# Redesigning an antibody Fv against a DUF982 protein

The target is a DUF982 domain-containing protein from Phyllobacterium zundukense, possibly one domain of a longer chain.

Target sequence: MRNRPFPYVTIMTERVGRMHNVSSVEEAAEWLVMYWPRKHGEKLEAARRACLDCLEGTVTCTAARDAFIDAAKEADIYIRQQKV

The site is mostly helical. One stretch carries E26, E27, A29, E30, V33 and M34, and another E45, R48, R49, L52 and L55, with loop residues M1, R4 and Y35 nearby. All structures and binding outcomes here were computed, and none was measured.

Starting Fv: VH: EVQLVESGGGLVQPGGSLRLSCAASGYTSSNDLINWVRQAPGKGLEWVGWIETEDGDTTYAADFKRRFTFSLDTSKSTAYLQMNSLRAEDTAVYYCAKTKKYSRFLVLPIAVWGQGTLVTVSS VL: DIQLTQSPSSLSASVGDRVTITCSASQDGVYFSNWYQQKPGKAPKVLIYFFDLRQSGVPSRFSGSGSGTDFTLTISSLQPEDFATYYCQQNYKGIITFGQGTKVEIK

A model of the two together, with the target as the first chain:
């Protein structure tokens, strides 16, 4: 099964000065569930839902990526996104 | 719709062996994980392990690694649980159940369950 | 492996009561908790997954939350159809663990 790629979104990791480019819906979902710096958040919940819905085929990858960006901003770990 | 039907349960003496089957009907996919979960009478759920349908990779809970073996027959859409050296404490209803894996750590909750098959280990 | 301890093991409550069930992990580093409902003679069904996401079709009176090693399932207004046994479950690095269950009885 292919990944659902999207233009990367750069986030700050738990370590100061470290960054990670997230470039697929599967990777975004993994970060939102496994490694997120906050346990709660309105945008976090929405992003988890959007990514899972995209994996099930009911939401676009663009919508999932946008929700992920919003969650990263909510958690204060958003750095930048790939220019398209 | 995917449905799962277990079979092969029954009465067996301590030290005996039994093979359970889990037949899937309806659509299945390569990223399916077939779980085995057991429940002793009046007790809670206990995960036995899973088999990945894509490549047959198996993962067992620690207590079952030595005595229980999973396998697949993809031509029959059927998973198997071989149980050896059975003990009285293995008496339980055994469920097969399906989930999906989207990445190394992203595994969805177990949403599709069979009806269960009873295994009784008794003299 | 991680062990999950649910509290209480059982409870009796009246229709309309708020019910809270907790699930405590034996080790730090637990990432999420899923919640299942099981009625007698039936297979379990998913209520809440990934801490707080409600499965489609699950009534809004069910909610989940987590803090540290402690996770909760809350039923805000207990209904007669909610008498069942509830299990928490975690997947940690490919190992699934269930709590021992909490039986909810209607007074």
């Amino acid at each position: 099964m292919r990944n659902r790629p999207f233009p990367y979104v750069t986030i700050m990791t738990e370590r100061v000065g470290r960054m990670h480019n997230v470039s697929s819906v599967e990777e975004a979902a993994e970060w939102l569930v496994m490694y997120w710096p906050r346990k709660h958040g309105e945008k976090l919940e929405a992003a988890r839902r959007a990514c899972l819905d995209c994996l099930e085929g009911t939401v676009t990858c663009t919508a999932a990526r946008d929700a992920f960006i919003d969650a990263a901003k909510e958690a204060d770990i958003y750095i930048r996104q790939q220019k398209v | 719709e995917v449905q799962l039907v277990e079979s092969g349960g029954g009465l067996v003496q301590p030290g005996g062996s039994l093979r359970l089957s889990c037949a899937a009907s309806g659509y299945t996919s390569s990223n399916d994980l077939i779980n085995w979960v057991r429940q002793a009478p009046g007790k809670g759920l206990e995960w036995v392990g899973w088999i990945e349908t894509e490549d047959g990779d198996t993962t067992y809970a620690a207590d079952f690694k030595r005595r229980f073996t999973f396998s697949l027959d993809t031509s029959k859409s059927t998973a198997y649980l071989q149980m050896n050296s059975l003990r009285a404490e293995d008496t339980a209803v055994y469920y097969c159940a399906k989930t999906k894996k989207y990445s190394r750590f992203l595994v969805l909750p177990i949403a599709v369950w069979g009806q269960g098959t009873l295994v009784t280990v008794s003299s | 492996d991680i062990q999950l301890t649910q509290s209480p093991s059982s409870l009796s409550a009246s229709v309309g009561d708020r019910v809270t069930i907790t699930c405590s992990a034996s080790q730090d580093g637990v990432y999420f908790s899923n919640w299942y409902q099981q009625k007698p003679g039936k297979a379990p069904k998913v209520l809440i997954y990934f801490f707080d996401l409600r499965q489609s079709g699950v009534p809004s009176r069910f909610s989940g939350s987590g803090s540290g090693t402690d996770f909760t399932l809350t039923i805000s207004s207990l209904q007669p159809e909610d008498f069942a046994t509830y299990y928490c479950q975690q997947n940690y690095k490919g190992i699934i663990t269930f709590g021992q269950g909490t039986k909810v009885e209607i007074k």

Binder residues carry H: or L: for the heavy or light chain, and unprefixed residues belong to the target. Numbering is sequential along each chain. The starting Fv, which could not be placed reliably on the target, served as the first lead.

## L:F32W/L:L53E

Enlarging the CDR-L1 ring and adding an acid to CDR-L2 was predicted to impair binding. Neither this variant nor the start had a dependable pose, so contacts could not explain the difference. The start remained the lead.

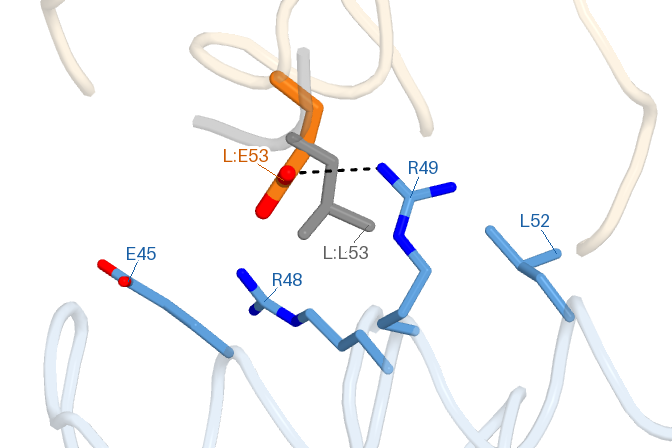
L:L53E near target E45, R48, R49 and L52, with the old side chain gray, the new one orange and target residues blue. Throughout, dashed lines are the polar contacts of just the one model drawn; only those that persist from model to model count as bonds in the text.

## H:F105N

Predicted affinity rose with this CDR-H3 replacement, and a credible pose emerged. The asparagine hydrogen-bonded to E30 and lay against M34. A small amide probably suited this acidic neighborhood better than a bulky ring unable to form such a bond. The variant became the current lead.

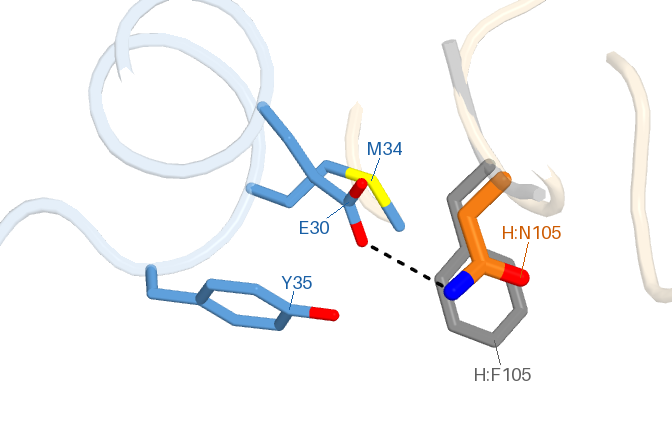
H:F105N with target E30, M34 and Y35.

## L:V30R

This CDR-L1 replacement left predicted affinity about the same. The valine had made no consistent contact, whereas arginine formed a salt bridge with E14. Exposed charge pairs often barely repay the cost of shedding water, which may have applied here. The lead was unchanged.

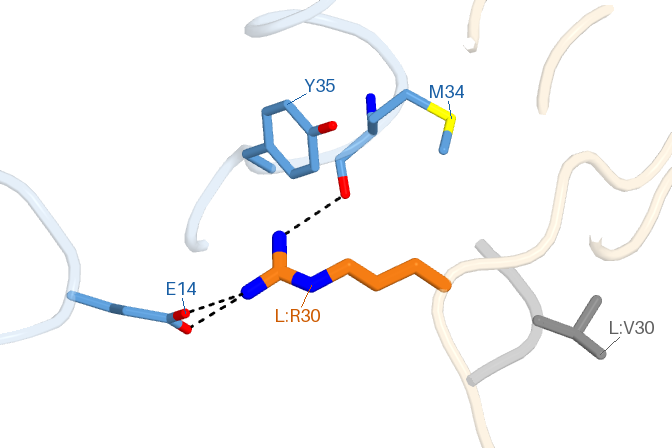
L:V30R with target E14, M34 and Y35, the old binder superimposed on the new pose.

## L:Y31F

Removing this CDR-L1 hydroxyl had little effect on predicted binding. Both rings rested against M34, suggesting that the ring supplied the contact and the hydroxyl added little. The lead kept its tyrosine.

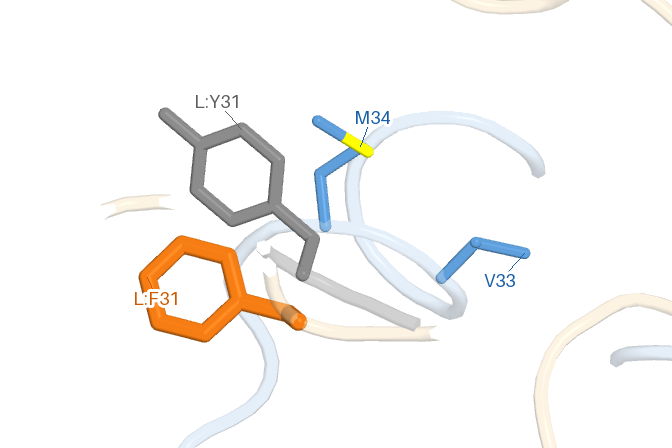
L:Y31F with target V33 and M34.

## H:Y102F/H:S103I

Predicted affinity fell sharply with this CDR-H3 pair, and the pose became unreliable. H:Y102 had touched L55 and hydrogen-bonded to E56, while H:S103 had hydrogen-bonded to E30. Losing both hydroxyls beside acidic residues was a plausible cause, though their shares could not be separated. Both replacements were dropped.

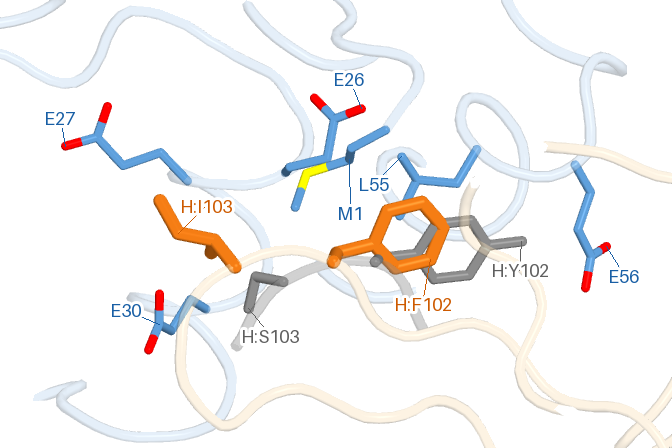
H:Y102F/H:S103I with target M1, E26, E27, E30, L55 and E56.

## H:N31S/H:L108D

These replacements, in CDR-H1 and CDR-H3, were predicted to impair binding severely. H:N31 had leaned against M1, and H:L108 had only grazed L52 and E56, but the variant had no trustworthy placement. Aspartate may have been repelled by E56, or serine may have been too short to reach M1. The lead stood.

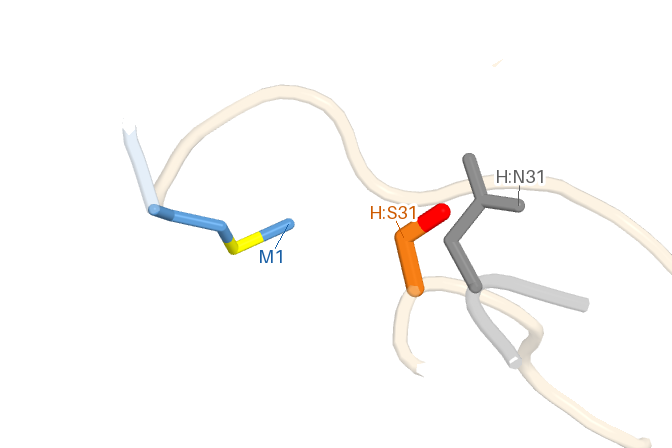
H:N31S with target M1.

## H:Y102M/H:L106N/L:R54Q

A large fall in predicted affinity followed these changes to CDR-H3 and CDR-L2. In the lead, H:Y102 had engaged L55 and E56, H:L106 had covered A29, and L:R54 had made a backbone hydrogen bond with R49. The variant could not be positioned with confidence and was discarded. A polar amide may have been a poor partner for the methyl group of A29, but no replacement was isolated.

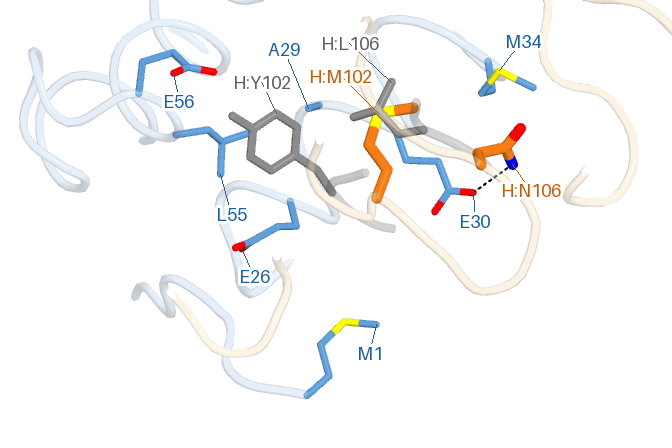
H:Y102M/H:L106N with target M1, E26, A29, E30, M34, L55 and E56.

## H:Y102R/H:L108F/L:R54Y

This combination in the same two loops was also predicted to impair binding greatly. With the pose uncertain, neither the tyrosine's contacts with L55 and E56 nor the backbone bond from L:R54 to R49 had a clear successor. Larger rings at H:108 and L:54 may have crowded the interface, and arginine may have fitted L55 poorly. None was kept.

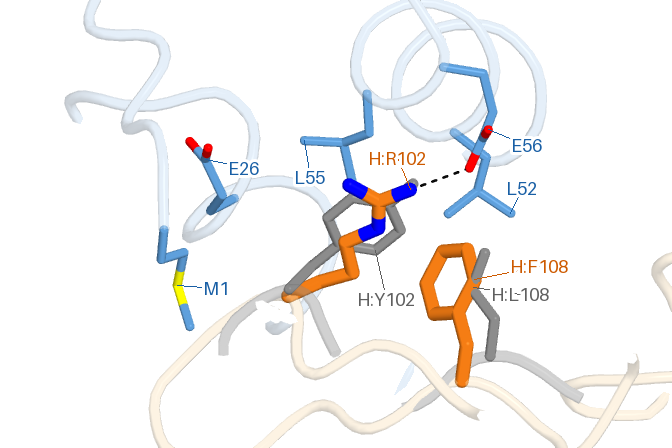
H:Y102R/H:L108F with target M1, E26, L52, L55 and E56.

## H:S103R/L:V30R

Placing arginines in CDR-H3 and CDR-L1 was predicted to improve binding. Where serine had only hydrogen-bonded to E30, H:R103 formed a salt bridge with it and stretched along E26 and E27. L:R30 again paired with E14. Nearby, H:Y102 reached E26, H:L106 reached E30, and the bond between H:N105 and E30 became a backbone one.

Because L:V30R alone had changed little, the gain probably came mainly from H:S103R, a long, positive side chain facing a cluster of acids. Both replacements entered the lead.

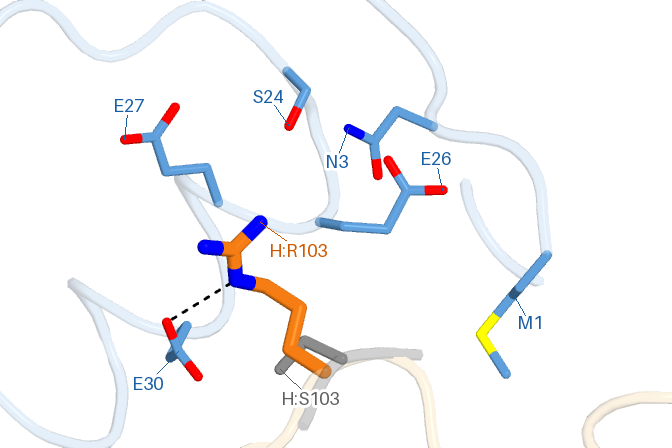
H:S103R with target M1, N3, S24, E26, E27 and E30.

## H:N105V

Valine at this CDR-H3 position lowered predicted affinity. It stayed against E30 and M34 but lost the asparagine's hydrogen bond to Y35 and its backbone bond to E30. Several neighboring contacts shifted as well. Since asparagine had now outperformed both phenylalanine and valine, the position seemed to favor a polar group, and H:N105 stayed.

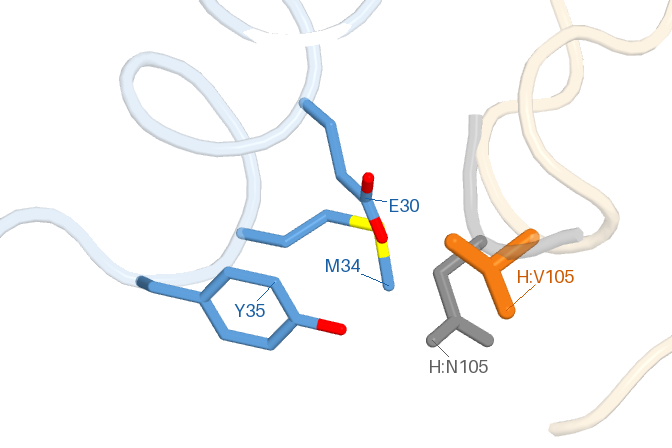
H:N105V with target E30, M34 and Y35.

## H:Y102F/L:F32M/L:D52I

Together, these replacements in CDR-H3, CDR-L1 and CDR-L2 were predicted to impair binding. H:F102 preserved the tyrosine's contacts with E26 and L55. However, L:M32 merely brushed M34, where phenylalanine had covered V33 and M34, and L:I52 gave up a hydrogen bond to the target's H40 for contact with E45. H:L106 also lost A29 and E30, and L:L53 lost R49. The contacts pointed toward the light-chain changes without proving it, and the lead was retained.

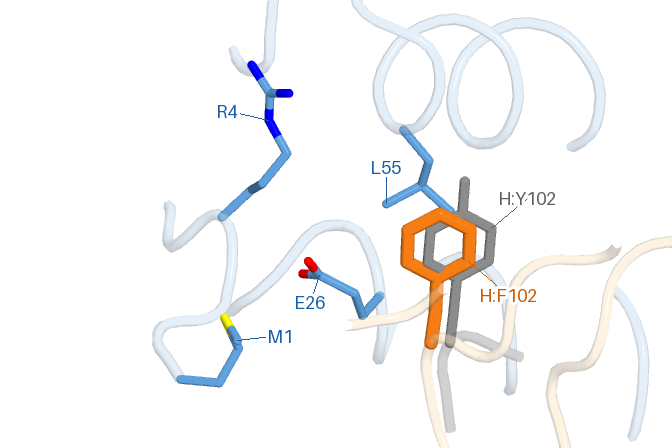
H:Y102F with target M1, R4, E26 and L55.

## H:R104E/L:F32P

Predicted affinity rose with this CDR-H3 and CDR-L1 pair. H:104 only skimmed E30, whichever charge it carried. L:P32 kept the contact with V33 but not M34, and L:G68 gained a backbone hydrogen bond with K39. These contacts did not clearly explain the gain, although proline may have stiffened its loop in a useful shape. Both replacements were carried forward.

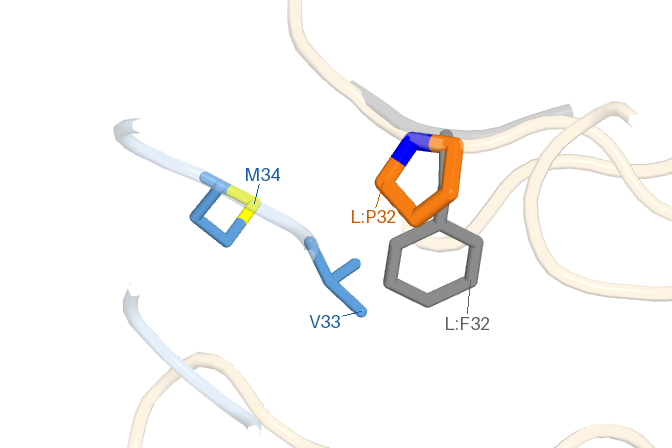
L:F32P with target V33 and M34.

## H:R103D/L:G29L

With these CDR-H3 and CDR-L1 replacements, predicted affinity dropped steeply and the pose was no longer credible. Aspartate removed the salt bridge with E30 and brought negative charge toward E26, E27 and E30, making repulsion likely. Leucine may also have distorted the backbone at L:G29, which had hydrogen-bonded to K39. The current lead was kept.

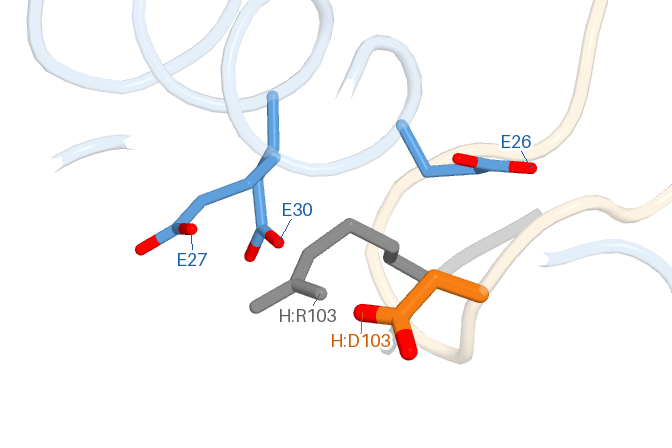
H:R103D with target E26, E27 and E30.

## H:T99A/L:Y49N/L:F50I

Smaller side chains in CDR-H3, the light-chain framework and CDR-L2 were predicted to improve binding. H:99 had no lasting contact before or after. L:N49 lost the tyrosine's hydrogen bond to R49 and only grazed L52, while L:I50 kept just a faint touch on V33, where phenylalanine had covered V33 and L52.

The gains lay elsewhere: L:F51 left K39 and settled against A29 and V33, and H:L106 reached E26, although L:G29 and L:R30 lost contacts. Trimming bulk may have let L:F51 seat on the helix. All three replacements joined the lead.

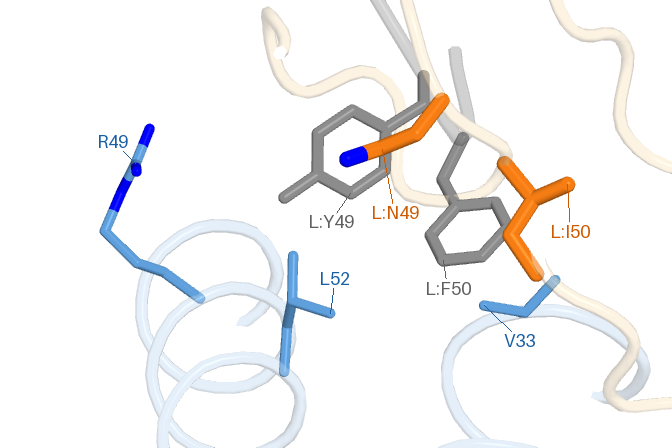
L:F50I/L:Y49N with target V33, R49 and L52.

## H:L106I

Predicted binding was essentially unchanged by this CDR-H3 replacement. Isoleucine held A29 and E30 but not E26. H:N105 lost its hydrogen bonds, while H:Y102 gained one to the L55 backbone, H:L108 met L52 and L:R30 met Y35. These shifts may have offset one another, and leucine stayed.

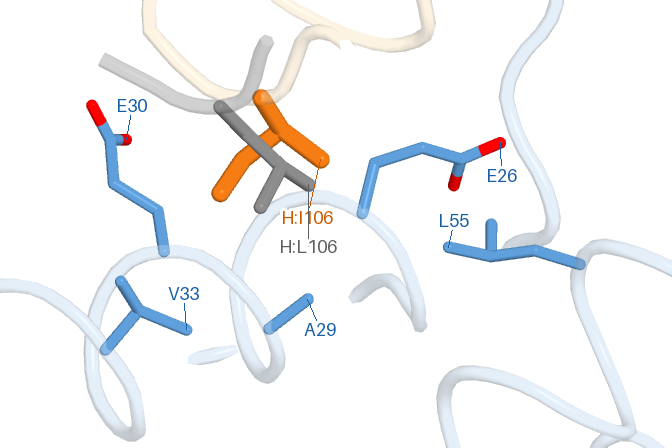
H:L106I with target E26, A29, E30, V33 and L55.

## What the target wants from a binder

The best design carried H:T99A/H:S103R/H:R104E/H:F105N and L:V30R/L:F32P/L:Y49N/L:F50I. It had a confidently modelled interface and was predicted to bind far better than the start.

Final Fv: VH: EVQLVESGGGLVQPGGSLRLSCAASGYTSSNDLINWVRQAPGKGLEWVGWIETEDGDTTYAADFKRRFTFSLDTSKSTAYLQMNSLRAEDTAVYYCAKAKKYRENLVLPIAVWGQGTLVTVSS VL: DIQLTQSPSSLSASVGDRVTITCSASQDGRYPSNWYQQKPGKAPKVLINIFDLRQSGVPSRFSGSGSGTDFTLTISSLQPEDFATYYCQQNYKGIITFGQGTKVEIK

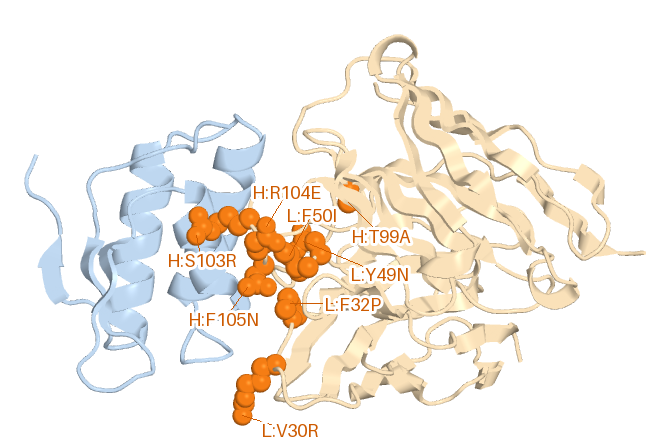
The final complex, with the target pale blue, the binder pale orange and side chains that differ from the start as orange spheres.

The predictions favored a CDR-H3 matched to the acidic helix. That meant a long, positive side chain at H:103 for E26, E27 and E30, a small amide at H:105 for E30, M34 and Y35, and a branched hydrophobic residue at H:106 over A29. Tyrosine at H:102 lay against E26 and L55. Every variant replacing it fared worse, though each carried other changes too.

In the light chain, the modelled interface used an aromatic ring at L:31 against M34, proline at L:32 against V33, and L:F51 across A29, V33, R48 and L52. The acid L:D52 paired with R48, and L:L53 lay along R49. Smaller residues at L:49 and L:50 were favored as part of a combination.

The predictions argued against phenylalanine or valine at H:105 and, on evidence from combined replacements, against acids at H:103 or H:108 and a polar residue at H:106. An added salt bridge to E14 brought no clear predicted benefit by itself.